# Side-chain substitutions in a minibinder against a Bacillales acyltransferase

Target, an acyltransferase from Bacillales: MIYIRALFKRLIAFFYLSYLKIFHPINFNYHPFQLISLSTKFVINGKGKILLGKKIGTRRNVEFRVSDEGQLKIGANSFFNNGCLINSMEKIDIGSNVQFGPNVMVFDHDHDFRVHGGLKSGDFRKSPIKIGNNVWIGSGCVILRGTTIGDNCVIAAGSILNGEYAPNKIVMQKRQTTVIDFFEK

Starting minibinder: MSQKEFLLKVIAELRKLKAEGYKEEVARIAKGALEVVEQSQSPWGTFLAEMTPEEKAAAMQALKELMQ

Backbone model:
Amino acid sequence: MIYIRALFKRLIAFFYLSYLKIFHPINFNYHPFQLISLSTKFVINGKGKILLGKKIGTRRNVEFRVSDEGQLKIGANSFFNNGCLINSMEKIDIGSNVQFGPNVMVFDHDHDFRVHGGLKSGDFRKSPIKIGNNVWIGSGCVILRGTTIGDNCVIAAGSILNGEYAPNKIVMQKRQTTVIDFFEK
Amino acid sequence: MSQKEFLLKVIAELRKLKAEGYKEEVARIAKGALEVVEQSQSPWGTFLAEMTPEEKAAAMQALKELMQ
Repeated sequence: MIYIRALFKRLIAFFYLSYLKIFHPINFNYHPFQLISLSTKFVINGKGKILLGKKIGTRRNVEFRVSDEGQLKIGANSFFNNGCLINSMEKIDIGSNVQFGPNVMVFDHDHDFRVHGGLKSGDFRKSPIKIGNNVWIGSGCVILRGTTIGDNCVIAAGSILNGEYAPNKIVMQKRQTTVIDFFEK
Repeated sequence: MSQKEFLLKVIAELRKLKAEGYKEEVARIAKGALEVVEQSQSPWGTFLAEMTPEEKAAAMQALKELMQ
């Protein structure tokens, strides 16, 4: 019975999110109606905040992480396929009706090893990410700090984005492989 | 724009790109779009609720043809 399974999934999601809210009463906010998997991991450290819109869907092993002063907002009806990782230390704003393919990674930061302290994990370069409404993000994409994707875009699988993309675009990246001899015979 | 209109525009644009010689790129995008349409079949799903099953099947067939 398809409708009974859908209702059961909604009930499981409701209780799981309620449990998480107990431990993050100020920093974890969500619409009660969700379709997330129990395997979904929410990691809220420091002053990090998560705001979930209505009917967020996830498949297996999706992780939402906020730390430092990170803010993660996800609009209604957005879906995250297997293995997506969304990790915010500043701001990631994801609109409504966004479809994520498997294994998409979104980071609004990278490690700044050139500053005082070298490779210490506490020093990061941060820049906000904004993903508009009605966006399709293909399998295995990496969305890097400072990226803006306008409404109604399609991002080809395997893309690595670090720019500003206007609305109503299909984004394709051409791959090249260079092989260079490292050792003399 | 509606989700149906968006899907139909994506299909139309992929056909143009394929005719312009972007066969591999079009195939990758069409595969992703096909996965999105397939995932929309939940009765309480988050996507393409305004399309009939017949319209979804036609869209999926069009996307499969773009992958060839």

All structures and effects on binding described here were computed, not measured.

## 1. Pro43Tyr

Pro43Tyr, in a binder loop, left predicted affinity essentially unchanged. Proline had rested against target Ile2 and Tyr3, whereas tyrosine reached only Ile2, and binder Met1 lost contact with target Asn152. The larger ring offered no evident advantage, so the starting design remained the running best.

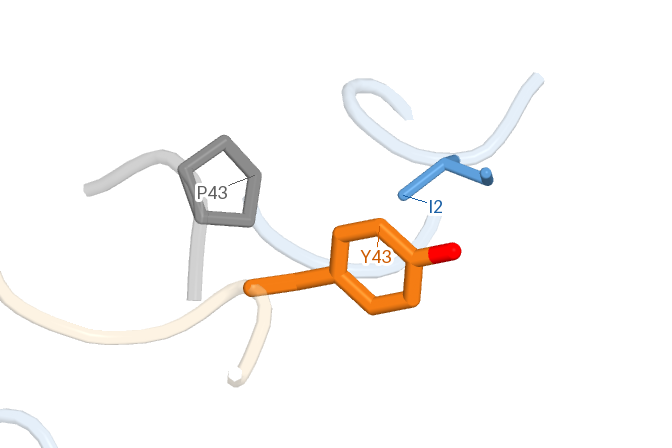
Pro43Tyr near target Ile2, with the old binder laid onto the new pose, the old side chain gray, the new one orange and target residues blue. In every panel, a dashed line is a polar contact in that particular model; the text counts only contacts that most of the models share.

## 2. Ala33Tyr

The modelled interaction got weaker with Ala33Tyr, in the binder's second helix. Alanine had sat against target Trp136, but the tyrosine variant could not be placed reliably. A spot that suited a methyl group probably lacked room for a ring, and alanine stayed.

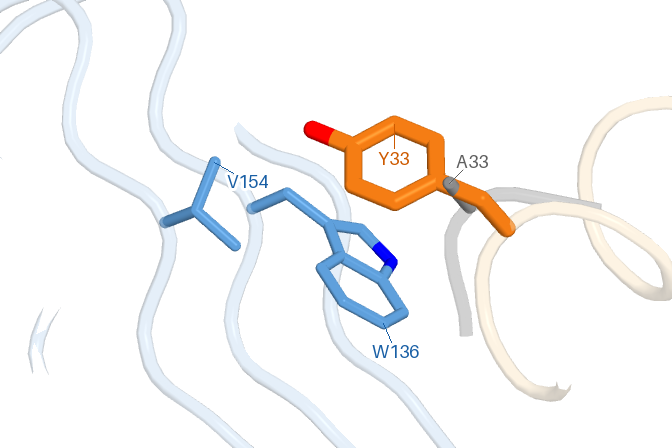
Ala33Tyr with target Trp136 and Val154.

## 3. Leu17Glu

Leu17Glu, in the first helix, was expected to reduce affinity and was set aside. Leucine had made a hydrophobic contact with target Met172; with glutamate, the prediction gave no dependable arrangement. A carboxylate, which is costly to remove from water, was plausibly a poor neighbor for methionine.

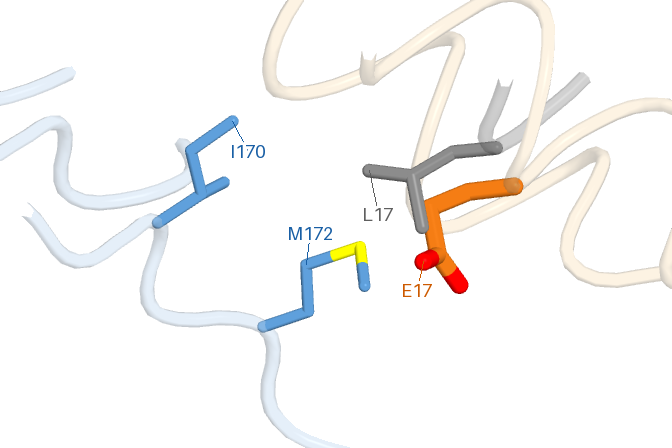
Leu17Glu beside target Ile170 and Met172.

## 4. Phe47Tyr

The loop substitution Phe47Tyr was computed to be strongly favorable and entered the running best. Like phenylalanine, tyrosine lay against target Gln99 and Trp136, but it also reached Asn97 and hydrogen-bonded to Asn134 and Trp136. The added hydroxyl apparently found polar partners without sacrificing the ring's packing.

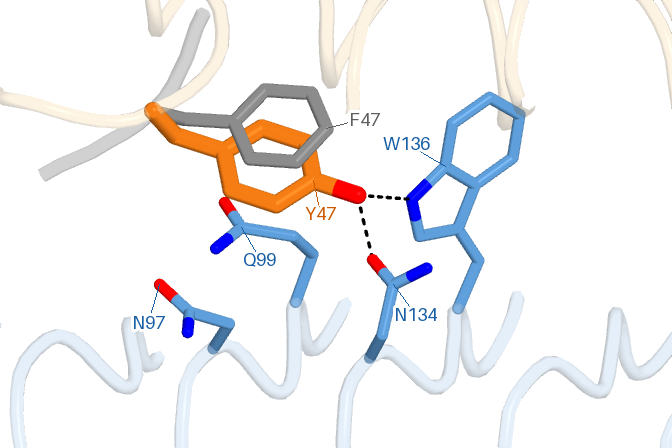
Phe47Tyr among target Asn97, Gln99, Asn134 and Trp136.

## 5. Phe6Tyr

With Phe6Tyr, in the first helix, the modelled interaction got much weaker. Phenylalanine had contacted target Asn134, Trp136, Asn152 and Val154. Tyrosine hydrogen-bonded to the target backbone at Asn134, Asn152 and Cys153, but stopped packing against Asn134 and Val154, while binder Tyr47 lost its bond to Asn134. Accommodating the hydroxyl seemingly cost more than the new bonds repaid, so phenylalanine stayed.

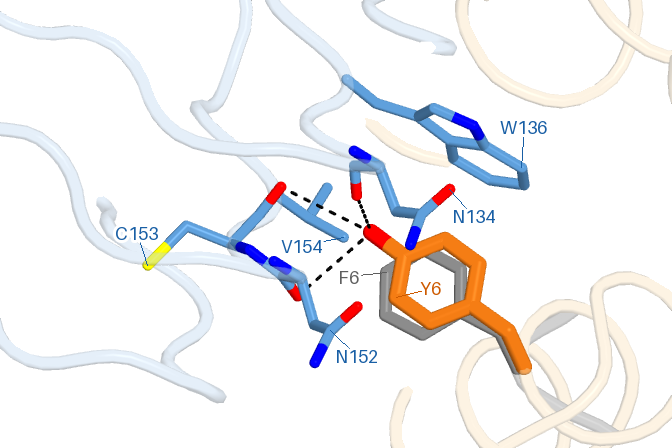
Phe6Tyr with target Asn134, Trp136, Asn152, Cys153 and Val154.

## 6. Gly45Asn

Gly45Asn, in the loop, was expected to enhance affinity and was carried forward. Glycine had no consistent partner, whereas asparagine leaned on target Phe79 and hydrogen-bonded to Gln99. Binder Glu35 and Gln39 gained hydrogen bonds to target Ser139 and Asn81, respectively; binder Ile29 reached target Ile170, and binder Leu17 eased away from target Met172. A side chain here may have filled a gap and adjusted how the binder sat.

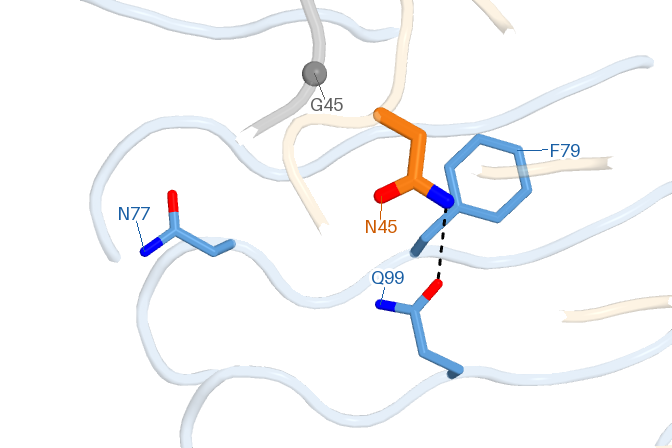
Gly45Asn near target Asn77, Phe79 and Gln99.

## 7. Leu7Gly

In the binder's first helix, Leu7Gly was computed to be strongly unfavorable and was dropped. Leucine had pressed against target Trp136, and without it no trustworthy placement emerged. Glycine has no side chain to cover the indole ring and tends to destabilize helices, either of which could have contributed.

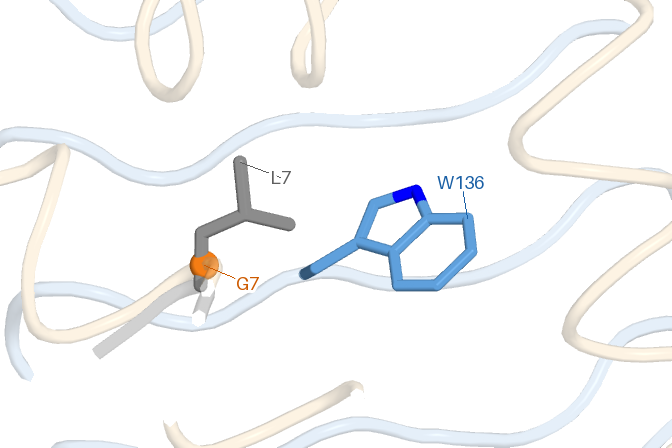
Leu7Gly beside target Trp136.

## 8. Val36Tyr

Val36Tyr, in the second helix, was expected to reduce affinity sharply. Tyrosine kept valine's contacts with target Gln99 and Trp136 and added hydrogen bonds to the backbone of Gln99, Gly101 and Ile137. Although some packing was gained elsewhere, binder Phe6, Glu13 and Arg28 lost their respective contacts with target Asn134, Ile170 and Gln173. The bulky ring probably disturbed the wider fit, and valine was retained.

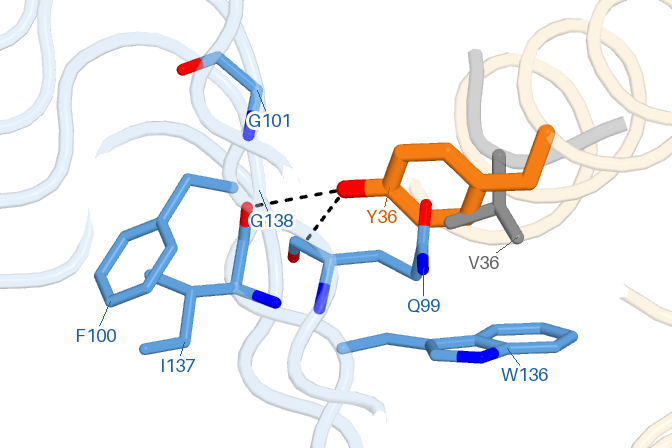
Val36Tyr among target Gln99, Gly101, Trp136 and Ile137.

## 9. Leu17Val

Leu17Val made the modelled interaction weaker, so leucine remained in the first helix. In this background, both side chains only grazed target Met172. Binder Glu35 lost its hydrogen bond to target Ser139, while binder Tyr22 and Tyr47 gained packing with target Lys174 and Asn134, respectively. These contacts did not clearly explain the result.

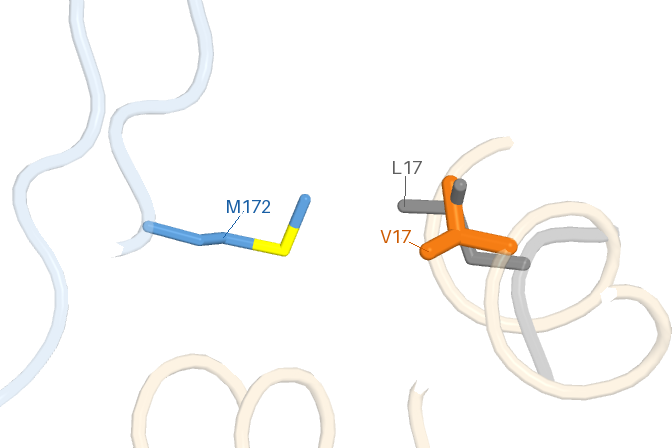
Leu17Val next to target Met172.

## 10. Asn45Leu

The loop substitution Asn45Leu was computed to be about neutral, and asparagine stayed. Leucine preserved the contact with target Phe79 but could not hydrogen-bond to Gln99. Binder Glu35 and Gln39 also lost hydrogen bonds, while binder Val10 and Leu17 gained hydrophobic contacts. Covering Phe79 may have been what mattered most, or the gains and losses may have cancelled.

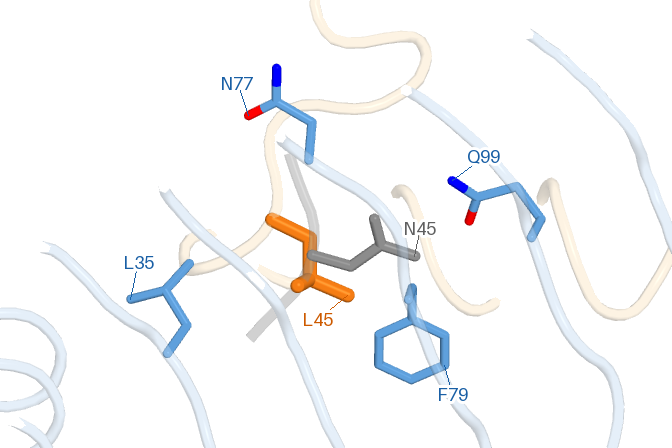
Asn45Leu with target Leu35, Asn77, Phe79 and Gln99.

## 11. Phe6Ile

Phe6Ile was expected to reduce affinity greatly and was not kept. Of phenylalanine's target partners, isoleucine retained only Trp136, giving up Asn134, Asn152 and Val154. Hydrogen bonds from binder Thr46 to target Asn77 and from binder Tyr47 to target Asn134 also disappeared. Together with Phe6Tyr, this suggested a site shaped for a flat ring without a hydroxyl.

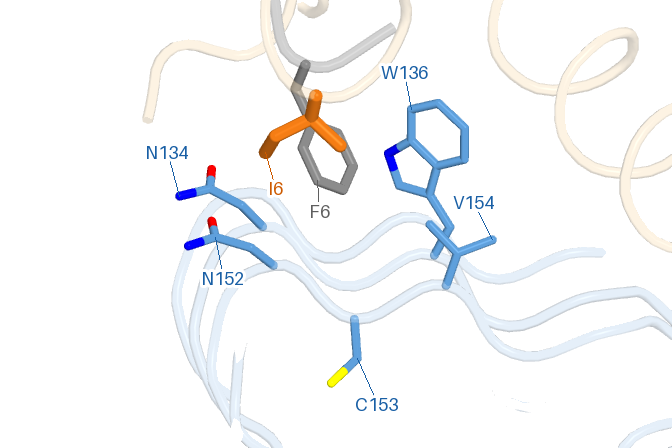
Phe6Ile among target Asn134, Trp136, Asn152 and Val154.

## 12. Trp44Asn

The modelled interaction got stronger with Trp44Asn, and this loop variant became the running best. Tryptophan had by then been resting against target Lys9. Asparagine instead hydrogen-bonded to target Arg10 and the backbone of Leu35 and Thr58, and touched Leu35. Binder Glu38 also gained a salt bridge with target Arg59. The smaller residue may have let this region settle more closely.

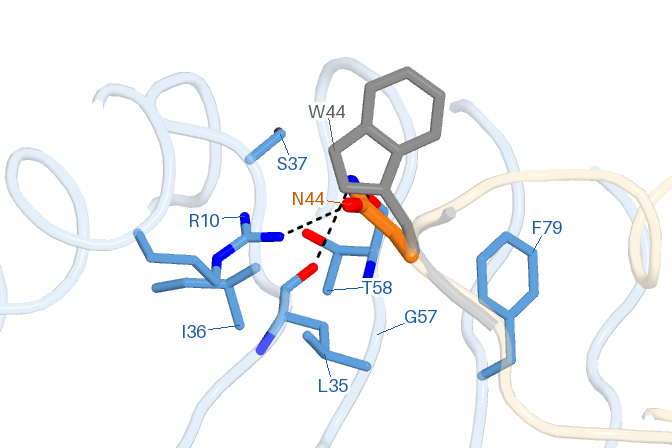
Trp44Asn near target Arg10, Leu35, Thr58 and Phe79.

## 13. Gln3Phe

Predicted affinity hardly moved with Gln3Phe, in the first helix, so glutamine stayed. Its hydrogen bond to target Asn97 gave way to ring packing against Asn97 and Asn134. Binder Tyr22 gained contact with target Met172, while binder Thr46 lost its bond to target Asn77. The exchange appeared roughly even.

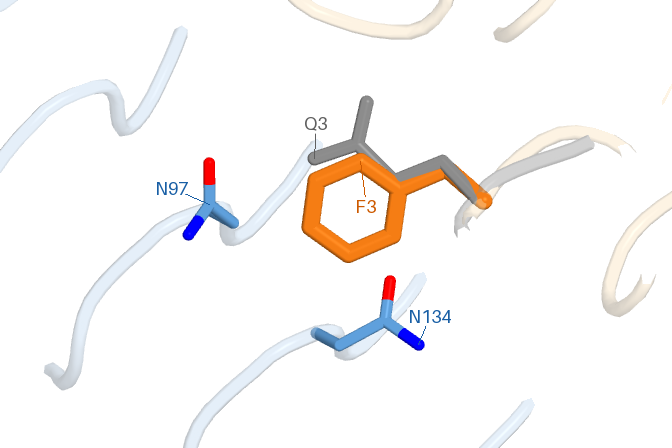
Gln3Phe beside target Asn97 and Asn134.

## 14. Tyr22Phe

Tyr22Phe, in the loop between the first and second helices, was computed to make little difference and was not adopted. Tyrosine had no lasting target contact, and phenylalanine merely brushed target Lys174. The hydroxyl probably had little to do at this edge of the interface.

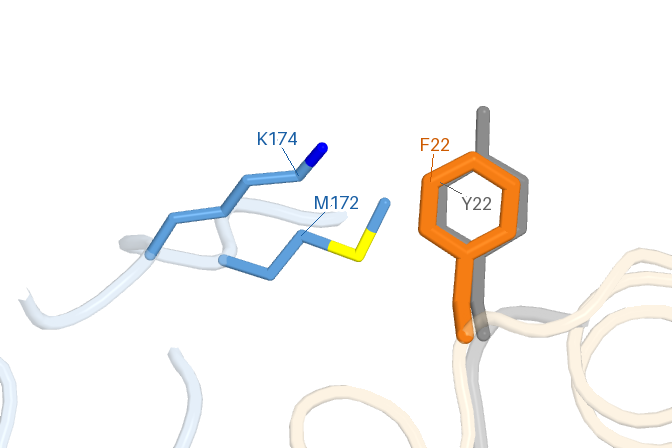
Tyr22Phe with target Met172 and Lys174.

## 15. Asn44Phe

Asn44Phe left the modelled interaction about as strong as before, and asparagine was retained. Phenylalanine traded the hydrogen bonds to target Arg10, Leu35 and Thr58 for packing against target Ala6, Lys9 and Leu35. Those bonds therefore seemed replaceable, and tryptophan's drawback may have been its size or shape rather than its aromatic character.

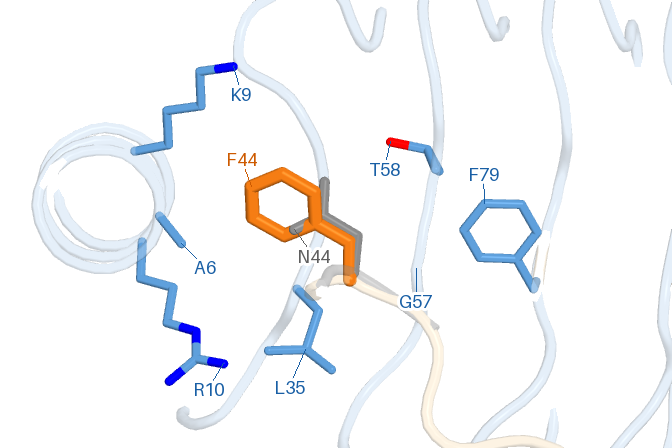
Asn44Phe among target Ala6, Lys9, Arg10, Leu35 and Thr58.

## 16. Glu38Asp

No appreciable change in affinity was expected from Glu38Asp, in the second helix. Both acids formed a salt bridge with target Arg59, whose long, flexible side chain could presumably accommodate a shorter partner. The running best kept glutamate.

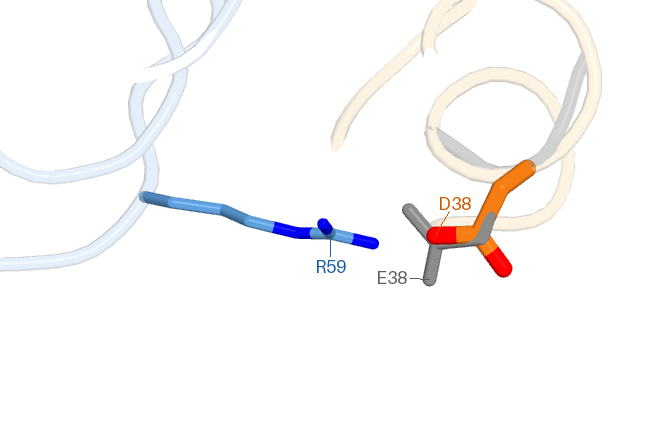
Glu38Asp next to target Arg59.

## 17. Ile29Ala

Ile29Ala, in the second helix, was computed to be favorable and was adopted. Alanine kept isoleucine's contacts with target Ala156 and Met172 but no longer reached Ile170. Meanwhile, binder Val10, Leu14 and Lys31 gained packing against target Val154, Ile170 and Ala157, respectively. Trimming the branched side chain probably allowed both helices to lie closer to the target.

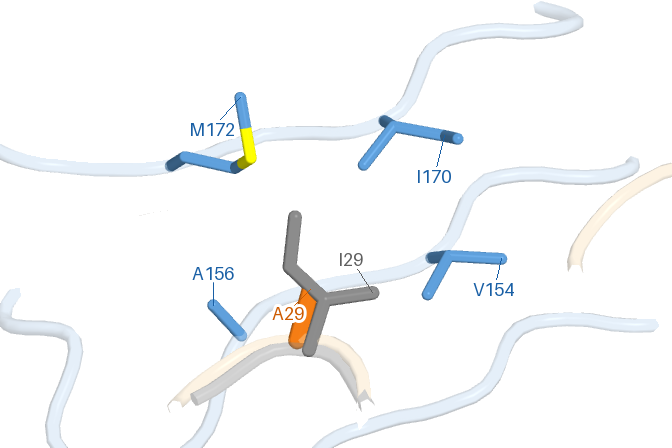
Ile29Ala with target Val154, Ala156, Ile170 and Met172.

## The final design and what the target wants

The best design combined Phe47Tyr, Gly45Asn, Trp44Asn and Ile29Ala, and its modelled interaction was much stronger than that of the start, with a confidently predicted interface.

Final minibinder: MSQKEFLLKVIAELRKLKAEGYKEEVARAAKGALEVVEQSQSPNNTYLAEMTPEEKAAAMQALKELMQ

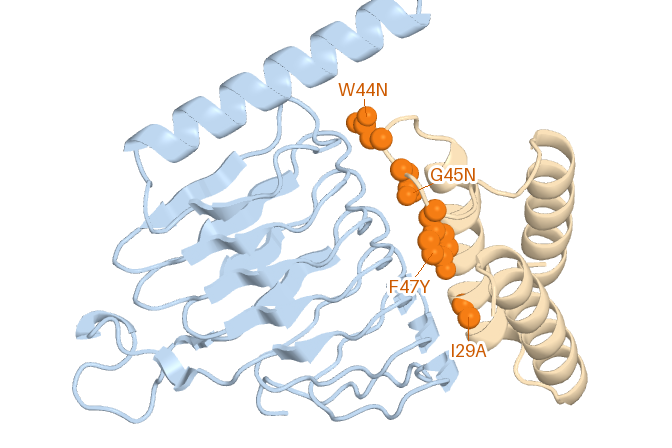
The whole final complex, with the target pale blue, the binder pale orange and side chains that differ from the start as orange spheres.

The predictions favored a close-fitting hydrophobic cluster around target Trp136, supplied by binder Phe6, Leu7, Val10, Ala33, Val36 and Tyr47. Among the residues compared, they preferred a plain aromatic ring at binder position 6, aliphatic side chains at 7 and 36, a small one at 33, and a ring able to hydrogen-bond at 47. Near target Met172, they favored leucine at binder position 17 and alanine at 29.

The binder's loop allowed more choice: asparagine or phenylalanine served at 44, and asparagine or leucine at 45 covered target Phe79. Either acid at binder position 38 paired with target Arg59, and positions 3 and 22 tolerated phenylalanine.

The predictions argued against tyrosine at binder positions 6, 33 and 36, isoleucine at 6, glycine at 7 or 45, tryptophan at 44, and a negative charge or shorter branched side chain at 17. Overall, they favored new hydrogen bonds where the packing around them was largely preserved.